Residue replacements in a nanobody against a bacterial TIM barrel protein

The target is a xylose isomerase-like TIM barrel domain-containing protein from Bacteria, and the binder is a nanobody; residues are numbered sequentially along each chain shown.

Target sequence: MGIKCDPANLHHAGWDYIEFLWRHGGRITHMHIKEHLYHAGALIAQPAAGMGSIHWGQVFCFLHEHCYQGYLVIEPHGERWTRDDLRYRGVTLSTRYIEQFLT
Starting nanobody sequence: QVQLVESGGGLVQAGGSLRLSCAASESLSSFNAMGWFRQAPGPEREFVATIRFISGSTYYRNSVKGRFTISRDNAKNTVYLQMNNMKPEDTAVYYCAAQREITFNFEKYIDYWGQGTQVTVSS

A model of the two together, with the target as the first chain:
């Protein structure tokens, strides 16, 4: 049984996802790559990874330190980024963005 | 279901070249990545090379870097391994591998394997 980590969901629920990854990243088997964009405290979009408020560089810093080897699940969300050409473009952009952190 | 068919193996002299092919039964776009592993007698299969299809990024085992090149032909649903300046230690059965979903480490999460093709490098 594995532990899933979704930084955007943790952050939205008020949790410190960086501290979680720092202290407990070694237990994670599935990383969910979902992006949230906040403006004036409100969630206004769920775009491709790298376009929002989640600090992916810091997330991947701790994945590297814990020798994470597992899945990176691209999760398109939101009305605009799950429809039409944005759906496919979002997956492509998210994939390209996170691959910069992989070996 | 998914089939990966290797070809191009054989006997080659040290310093020579050989090109392996792996034809997939599906479009390459249905995979996150494909790659090559090899197995000499005794030890487990070892990673050789991989190509990630969305970015086009390639990665190689250190001992083959600069000598081997992985490439693809999307129209033929085929991935290639060009092996140059071959050495006797490259002798192994070479396996094509494919992965559906992105993982941090390609090597640990292979969904499909080919049957293998023998490569023998004579000294």
């Amino acid at each position: 049984m594995g532990i899933k980590c979704d930084p955007a969901n943790l952050h939205h629920a008020g949790w410190d996802y960086i501290e979680f990854l720092w202290r407990h990243g070694g237990r994670i088997t599935h990383m969910h790559i979902k992006e949230h964009l906040y403006h004036a405290g409100a969630l206004i979009a769920q775009p491709a990874a790298g376009m929002g408020s989640i600090h992916w560089g810091q997330v991947f810093c701790f994945l590297h330190e814990h020798c994470y080897q597992g899945y990176l699940v691209i999760e398109p969300h939101g009305e605009r980024w799950t429809r039409d050409d944005l759906r496919y473009r979002g997956v492509t952009l998210s994939t390209r963005y996170i691959e910069q952190f992989l070996t | 279901q998914v089939q990966l068919v290797e070809s191009g193996g054989g006997l080659v002299q040290a310093g020579g070249s050989l090109r392996l092919s792996c034809a997939a039964s599906e479009s390459l776009s249905s995979f996150n990545a494909m790659g090559w592993f090899r197995q000499a007698p005794g030890p487990e299969r070892e990673f050789v090379a991989t190509i990630r299809f969305i970015s086009g990024s390639t990665y190689y085992r250190n001992s083959v870097k600069g000598r081997f090149t992985i490439s693809r032909d999307n129209a033929k649903n085929t991935v290639y391994l060009q092996m140059n300046n071959m050495k006797p230690e490259d002798t192994a059965v070479y396996y094509c591998a494919a992965q559906r979903e992105i993982t941090f480490n390609f090597e640990k999460y292979i969904d499909y394997w080919g049957q293998g093709t023998q490569v023998t490098v004579s000294s």

Every structure and every effect on binding described here is a model's prediction, and none has been tested by experiment.

1. The first design makes two replacements in CDR3 of the starting nanobody, I102L and Y109L. Comment attached to the pair: seems to help binding, by a plain margin in the prediction. In the start, Ile102 pairs backbone to backbone with target Leu72 and packs against Leu72, Ile98 and Leu102 of the target. Leu102 of the binder keeps the backbone pairing but loses Ile98. Tyr109 lies against target Gln69, Gly70 and Tyr71, and Leu109 keeps only the last two. The contacts thin out slightly, so they do not explain the gain. Both leucines are carried forward in the new reference.

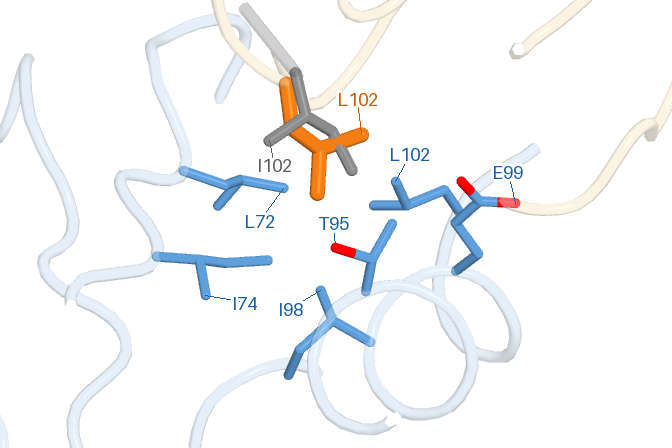
Close-up of I102L, with the old side chain in gray, the new one in orange and target residues, including Leu72, Ile98 and Leu102, in blue. Only one of the repeated predictions is pictured each time, with dashes for its possible hydrogen bonds; only those that persist from model to model count as bonds in the text.

2. Binding is evaluated next for S57P in CDR2 together with F104S in CDR3, and the prediction is that they hurt it badly. In the reference, Ser57 only grazes target Glu99, but Phe104 packs against Phe60, His64, Tyr68, Gln69 and Leu102 of the target and pairs through its backbone with Gly70. With both replacements the model finds no reliable placement for the nanobody. A likely reason is that serine is too small and polar to replace the phenylalanine ring. The reference stays as it was.

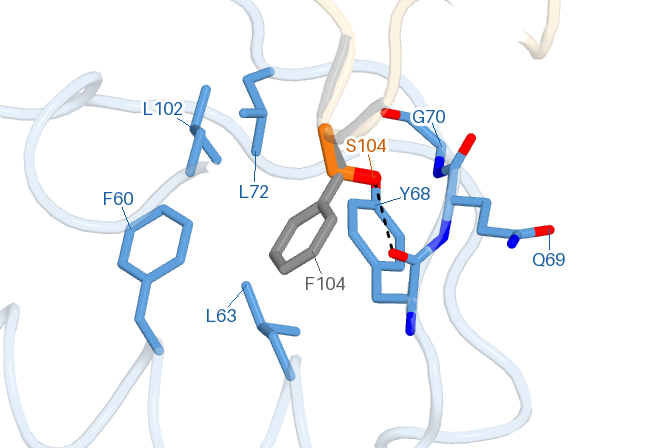
Close-up of F104S, with target residues including Phe60, Tyr68, Gln69 and Leu102.

3. If you make S55D in CDR2 and E101S in CDR3 of this binder, binding to the target is predicted to go down by a large margin. Ser55 hydrogen-bonds to target Glu99, and Glu101 packs against target Tyr71. The modelled complex loses its dependable arrangement once both change. Aspartate probably suits position 55 poorly because its negative charge would sit near that of Glu99. The contribution of E101S cannot be separated, and the reference is unchanged.

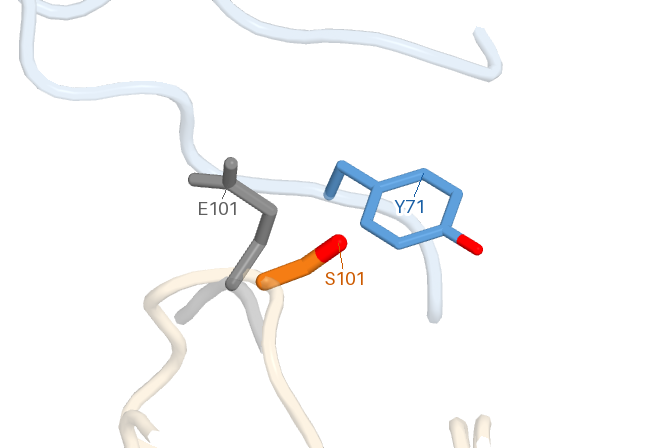
Close-up of E101S, the variant laid onto the earlier design's pose, with target Tyr71.

4. The next variant combines S29R in CDR1 with L102N and L109Y in CDR3, the last restoring the starting tyrosine. It shows much reduced binding to the target in the prediction. Ser29 has no steady target contact in the reference. Leu102 of the binder pairs with the backbone of target Leu72 and packs against target Leu72 and Leu102, while Leu109 packs against Gly70 and Tyr71. None of these contacts can be relied on in the variant. Polar asparagine may be a poor substitute for leucine in that greasy setting. The reference keeps Ser29, Leu102 and Leu109.

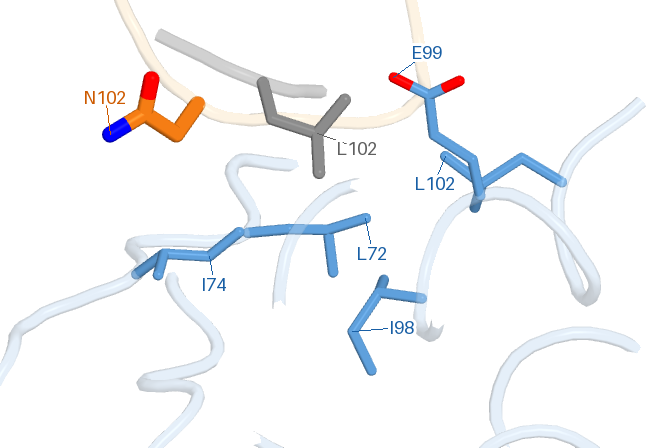
Close-up of L102N, the variant laid onto the earlier design's pose, with target residues including Leu72, Ile98 and Leu102.

5. For this binder, I54H in CDR2 with L102N and L109Y in CDR3 is predicted to help binding, and by a large margin. Ile54 packs against target Thr92 and Thr95; His54 touches both, adds Tyr88 and Val91, and hydrogen-bonds to Thr92. The whole pose shifts. Asn102 now pairs backbone to backbone with Ile74 and packs against Val91, Tyr109 rests on Tyr71, and Arg52 forms a salt bridge with Glu99. The previous design had the same two CDR3 replacements without His54, so histidine, both polar and aromatic, plausibly helps this new arrangement work. S29R differed there too, so the credit stays shared. All three replacements enter the reference.

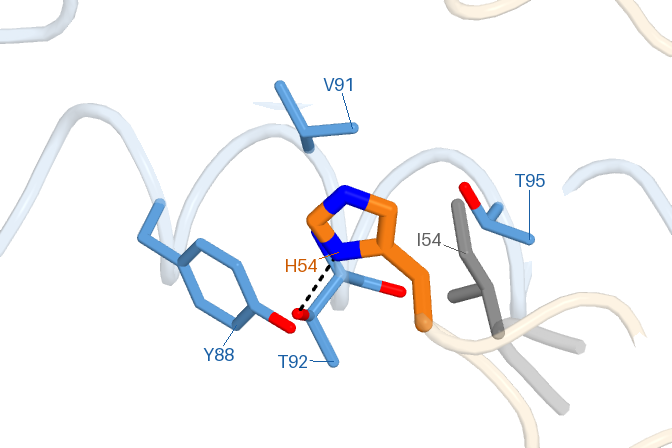
Close-up of I54H, with target residues Tyr88, Val91, Thr92 and Thr95.

6. Comment attached to R52Y in CDR2 and N105H in CDR3: together they seem to hurt binding, and the predicted loss is large. Arg52 packs against target Thr95 and holds its salt bridge with Glu99; Tyr52 makes no steady contact. Asn105 uses its side chain to hydrogen-bond to the backbone of Gly70 and Leu72, and His105 keeps only the Gly70 bond. Thr103 also loses its hold on Tyr71 and Leu72. The simplest reading is that uncharged tyrosine cannot replace arginine opposite Glu99, though N105H may share the blame. The reference stands.

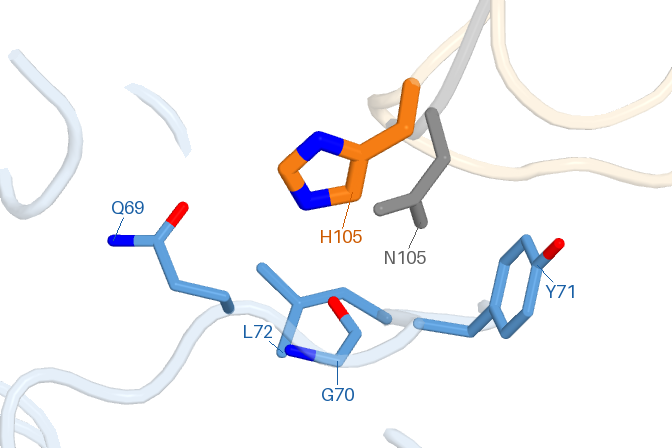
Close-up of N105H, with target residues Gln69, Gly70, Tyr71 and Leu72.

7. Binding is evaluated for S57P in CDR2 and Y109W in CDR3, which are predicted to hurt it severely. In the reference's shifted pose, Ser57 hydrogen-bonds to target Glu99 and Tyr109 packs against Tyr71. The variant gives no pose that can be trusted. Proline has no hydroxyl with which to keep the bond to Glu99, which may be part of the problem; the effect of the larger tryptophan cannot be told apart. Neither replacement is kept.

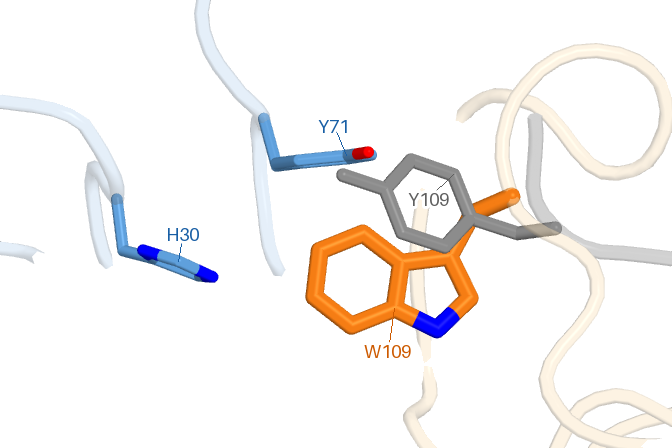
Close-up of Y109W, with target residues His30 and Tyr71.

8. If you make F104Y and Y109R, both in CDR3, binding is predicted to go down, again by a large margin. Phe104 now pairs with the backbone of target Leu72 and packs against Leu72, Ile74, Thr95, Ile98, Glu99 and Leu102, while Tyr109 lies on Tyr71. With the two replacements the model no longer places the binder convincingly. Tyrosine's added hydroxyl may be unwelcome in a pocket lined largely by hydrophobic side chains, but Y109R could also be responsible. The reference retains Phe104 and Tyr109.

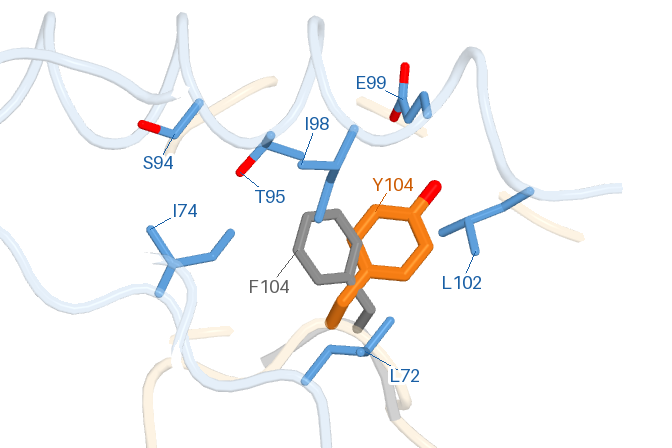
Close-up of F104Y, with target residues including Leu72, Ile74, Ile98 and Leu102.

9. The variant with S57R and Y59Q, both in CDR2, shows essentially unchanged binding to the target in the prediction. Ser57 hydrogen-bonds to Glu99. Arg57 instead packs against Glu99 and hydrogen-bonds to the backbone of Glu99 and Thr103. Tyr59 merely brushes Glu99, and Gln59 has no lasting contact. Arginine's positive charge is compatible with the acidic neighbor, which may be why the swap is tolerated. With no clear gain, the reference keeps Ser57 and Tyr59.

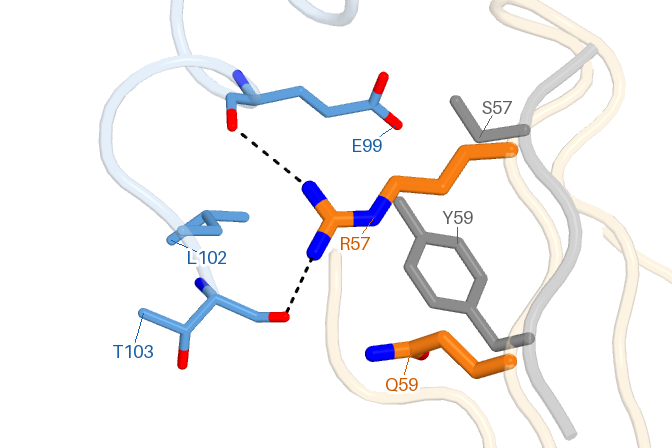
Close-up of S57R and Y59Q, with target residues Glu99, Leu102 and Thr103.

10. For this binder, N102I and I110V, both in CDR3, are predicted to hinder binding strongly. Asn102 pairs through its backbone with target Ile74 and packs against Val91, whereas Ile110 has no steady target contact. After the replacements, no well-defined interface emerges. Isoleucine could in principle still pack against valine, so the contacts do not explain the size of the loss. The reference remains the same.

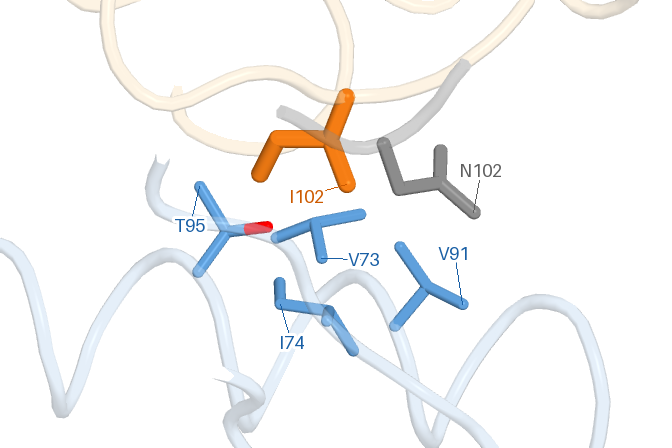
Close-up of N102I, the variant laid onto the earlier design's pose, with target residues Val73, Ile74, Val91 and Thr95.

11. Comment attached to S29R and N32Y in CDR1 with F104I in CDR3: the set seems to hurt binding, and the predicted drop is large. Arg29 keeps the packing of Ser29 against target Tyr88. Tyr32 gains contacts with Ile74 and Val91 and a hydrogen bond to Thr95. Ile104 keeps the backbone pairing with Leu72 but loses Thr95, Glu99 and Leu102. Isoleucine, smaller than phenylalanine and not aromatic, probably fills the site less well, and the new tyrosine does not make up for it. All three are dropped.

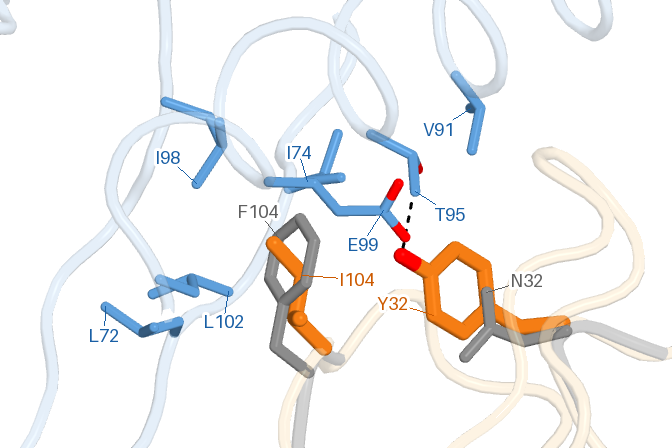
Close-up of F104I and N32Y, with target residues including Leu72, Ile74, Val91 and Leu102.

12. Binding is evaluated for S55G and S57A in CDR2 with Y109M in CDR3, and the prediction is a large loss. Ser55 and Ser57 each hydrogen-bond to target Glu99. Gly55 has only marginal contact with Thr92 and Arg96, and Ala57 just touches Glu99. Met109 still packs against Tyr71. Losing both serine hydroxyls beside an acidic residue is a reasonable explanation, although the three replacements are not separated. The reference keeps both serines and Tyr109.

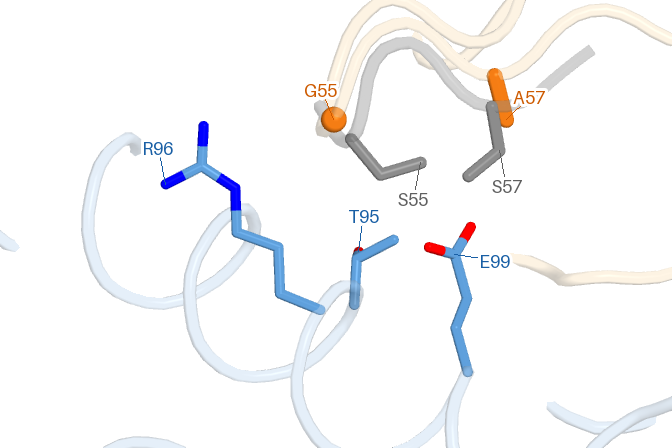
Close-up of S55G and S57A, with target residues Thr95, Arg96 and Glu99.

13. If you make R52Q in CDR2 with E101Q and N105T in CDR3, binding is predicted to go down sharply. In the reference, Arg52 bridges to target Glu99, Glu101 hydrogen-bonds to Tyr71 and packs against Val73, and Asn105 holds the backbone of Gly70 and Leu72. The model cannot commit to a pose for the triple variant. Neutral glutamine cannot form the salt bridge that Arg52 makes, which may account for some of the loss. None of the three is carried on.

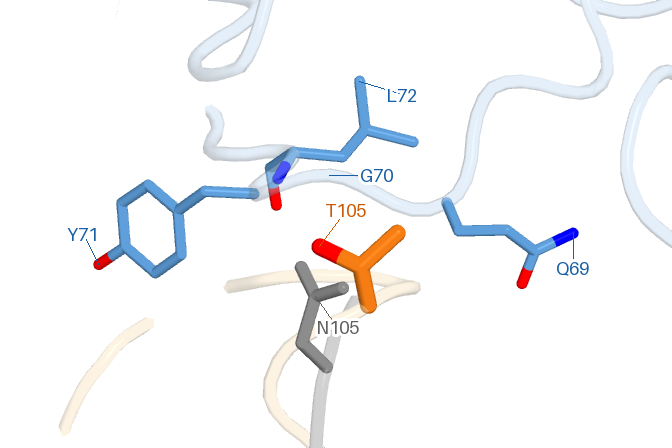
Close-up of N105T, the variant laid onto the earlier design's pose, with target residues Gln69, Gly70, Tyr71 and Leu72.

14. The variant with H54W in CDR2 and N105F in CDR3 shows strongly reduced binding in the prediction. His54 packs against target Tyr88, Val91, Thr92 and Thr95 and hydrogen-bonds to Thr92, while Asn105 bonds to the backbone of Gly70 and Leu72. The predicted complex becomes too uncertain to read. Phenylalanine's side chain cannot hydrogen-bond as asparagine's does, and that may matter here, but tryptophan's bulk is not ruled out. His54 and Asn105 stay in the reference.

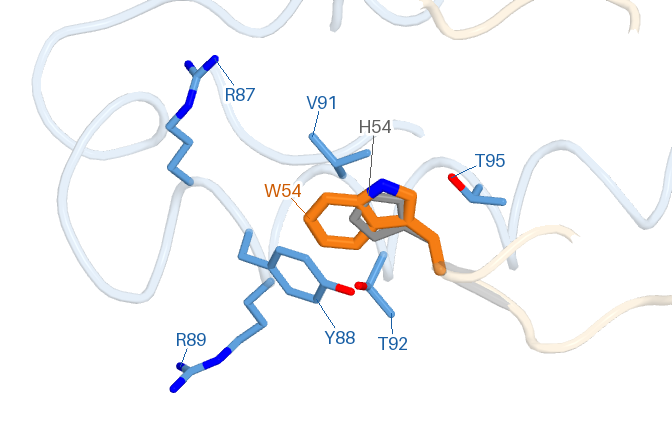
Close-up of H54W, the variant laid onto the earlier design's pose, with target residues including Tyr88, Val91, Thr92 and Thr95.

15. For this binder, T103I, F104Y and Y109I, all in CDR3, are together predicted to hinder binding, by a plain rather than a large margin. Thr103 packs against target Tyr71 and Val73 and hydrogen-bonds to the backbone of Leu72; Ile103 keeps the packing only. Tyr104 gains a hydrogen bond to Glu99 but gives up Ile74 and Ile98. Ile109 still packs against Tyr71, and Arg52 loses its salt bridge with Glu99. Isoleucine has no hydroxyl to hold the Leu72 backbone, one likely contributor among several. The reference is kept.

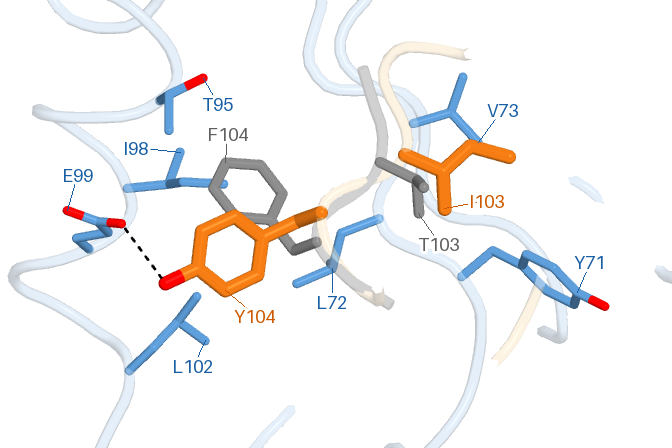
Close-up of F104Y and T103I, with target residues including Tyr71, Leu72, Val73 and Glu99.

16. Comment attached to H54E in CDR2 and F104Y in CDR3: the pair seems to hurt binding, with a large predicted loss. His54 has its packing and hydrogen bonds around Thr92, and Phe104 its broad hydrophobic contacts around Leu72 and Leu102 of the target. Neither set survives in a form the model supports. Glutamate lacks the aromatic ring that histidine lays against Tyr88, a possible cause, with F104Y as another. The reference does not change.

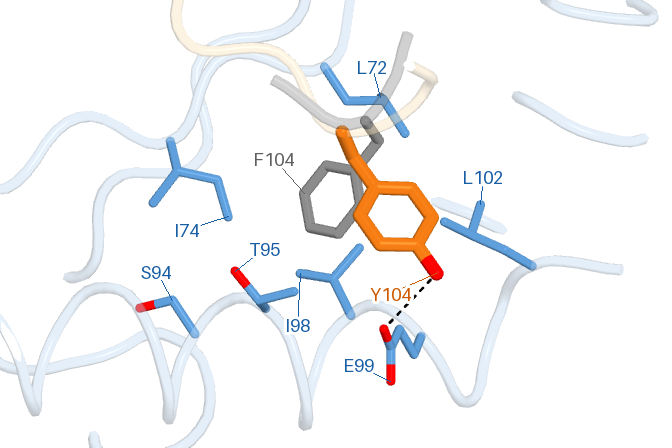
Close-up of F104Y, with target residues including Leu72, Ile74, Thr95 and Glu99.

17. Binding is evaluated for S55Y in CDR2 and N102I in CDR3, which are predicted to hurt it greatly. Ser55 hydrogen-bonds to target Glu99, and Asn102 pairs with the backbone of Ile74 beside Val91. The variant's binding mode is left unresolved. Tyrosine is far larger than serine and may not fit where Ser55 sits, but N102I has also accompanied a large loss before. Both are discarded.

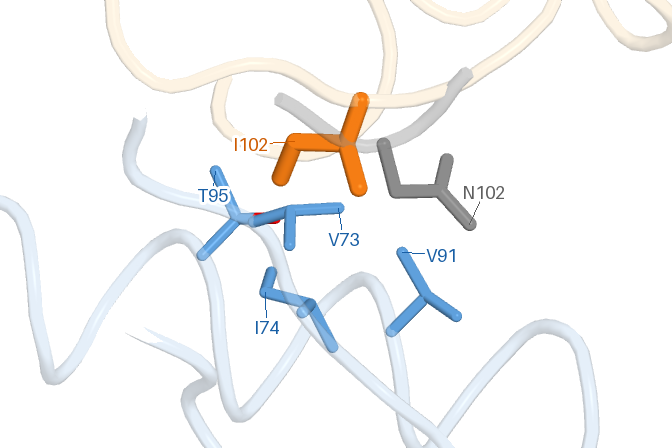
Close-up of N102I, the variant laid onto the earlier design's pose, with target residues Val73, Ile74, Val91 and Thr95.

18. If you make Y59K in CDR2 and F104Y in CDR3, binding is predicted to go down, once more by a large margin. Tyr59 has only a glancing contact with target Glu99, whereas Phe104 is among the most extensively buried side chains against the target. No trustworthy arrangement comes out of the model. The heavier suspicion falls on F104Y, since it puts a polar group at a mostly hydrophobic site, but Y59K is not cleared. The reference holds.

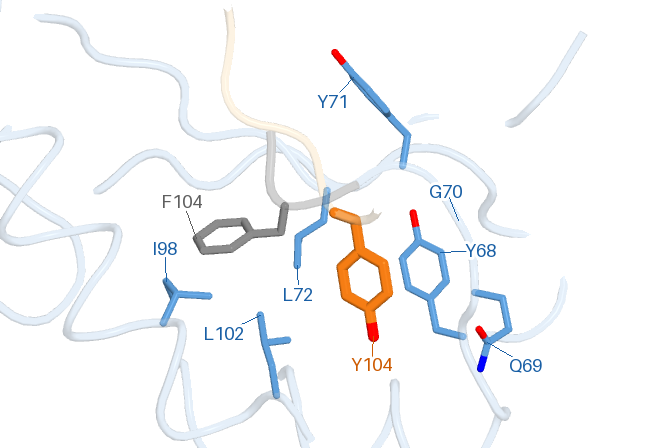
Close-up of F104Y, the variant laid onto the earlier design's pose, with target residues including Tyr71, Leu72, Ile98 and Leu102.

19. The variant with S29R in CDR1, Y59F in CDR2 and I110V in CDR3 shows improved binding to the target in the prediction, by a plain margin. Arg29 packs against target Tyr88, as Ser29 does. Phe59 loses the faint contact of Tyr59 with Glu99, and position 110 has no steady contact before or after. These contacts do not explain the gain, and it cannot be assigned to any one replacement. All three join the reference.

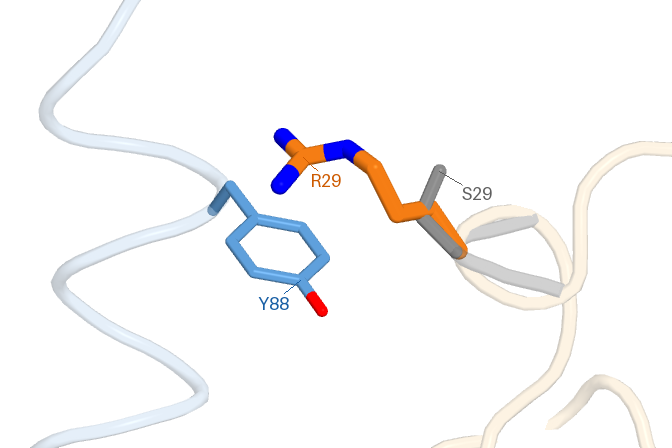
Close-up of S29R, with target residue Tyr88.

This last variant is the best design overall, and it is predicted to bind far better than the start. It differs from the starting nanobody by S29R, I54H, Y59F, I102N and I110V.

Final nanobody sequence: QVQLVESGGGLVQAGGSLRLSCAASESLRSFNAMGWFRQAPGPEREFVATIRFHSGSTFYRNSVKGRFTISRDNAKNTVYLQMNNMKPEDTAVYYCAAQRENTFNFEKYVDYWGQGTQVTVSS

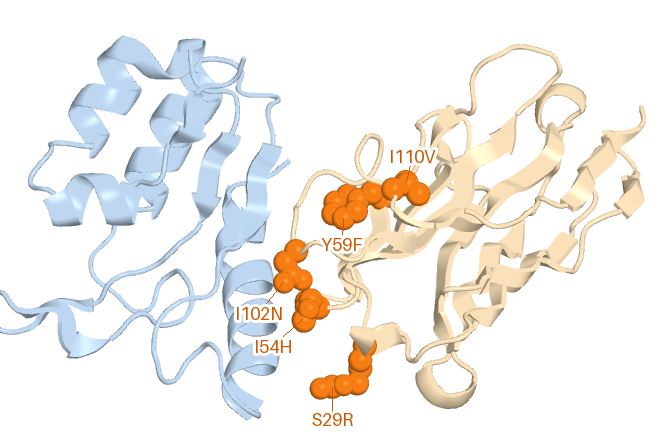
The whole final complex, with the target in pale blue, the binder in pale orange and the side chains that differ from the start as orange spheres.

What this target wants from a binder, as far as the predictions go, is a greasy anchor in CDR3 surrounded by specific polar contacts. They favor phenylalanine at position 104, against Leu72, Ile74, Ile98 and Leu102 of the target; serine, isoleucine and tyrosine there all appear only in losing designs, though always with other replacements.

Around target Glu99, they favor arginine at 52 and small, hydroxyl-bearing serines at 55 and 57. Arginine at 57 is also tolerated, while proline or alanine there, and aspartate, glycine or tyrosine at 55, are best avoided. At 54, histidine suits the surface formed by Tyr88, Val91, Thr92 and Thr95 better than tryptophan or glutamate appears to.

In CDR3, the predictions favor keeping Glu101, Thr103 and Asn105 for their polar contacts with Tyr71 and the backbone of Gly70 and Leu72. Asparagine at 102 works alongside His54, and a return to isoleucine accompanies large losses. Tyrosine at 109 is the safer choice in the final pose, although leucine was acceptable in the earlier one.

Positions 29, 59 and 110 touch the target little and look more permissive, but lysine at 59 remains doubtful. Because every design changed several residues at once, these preferences are best treated as hypotheses to test one replacement at a time.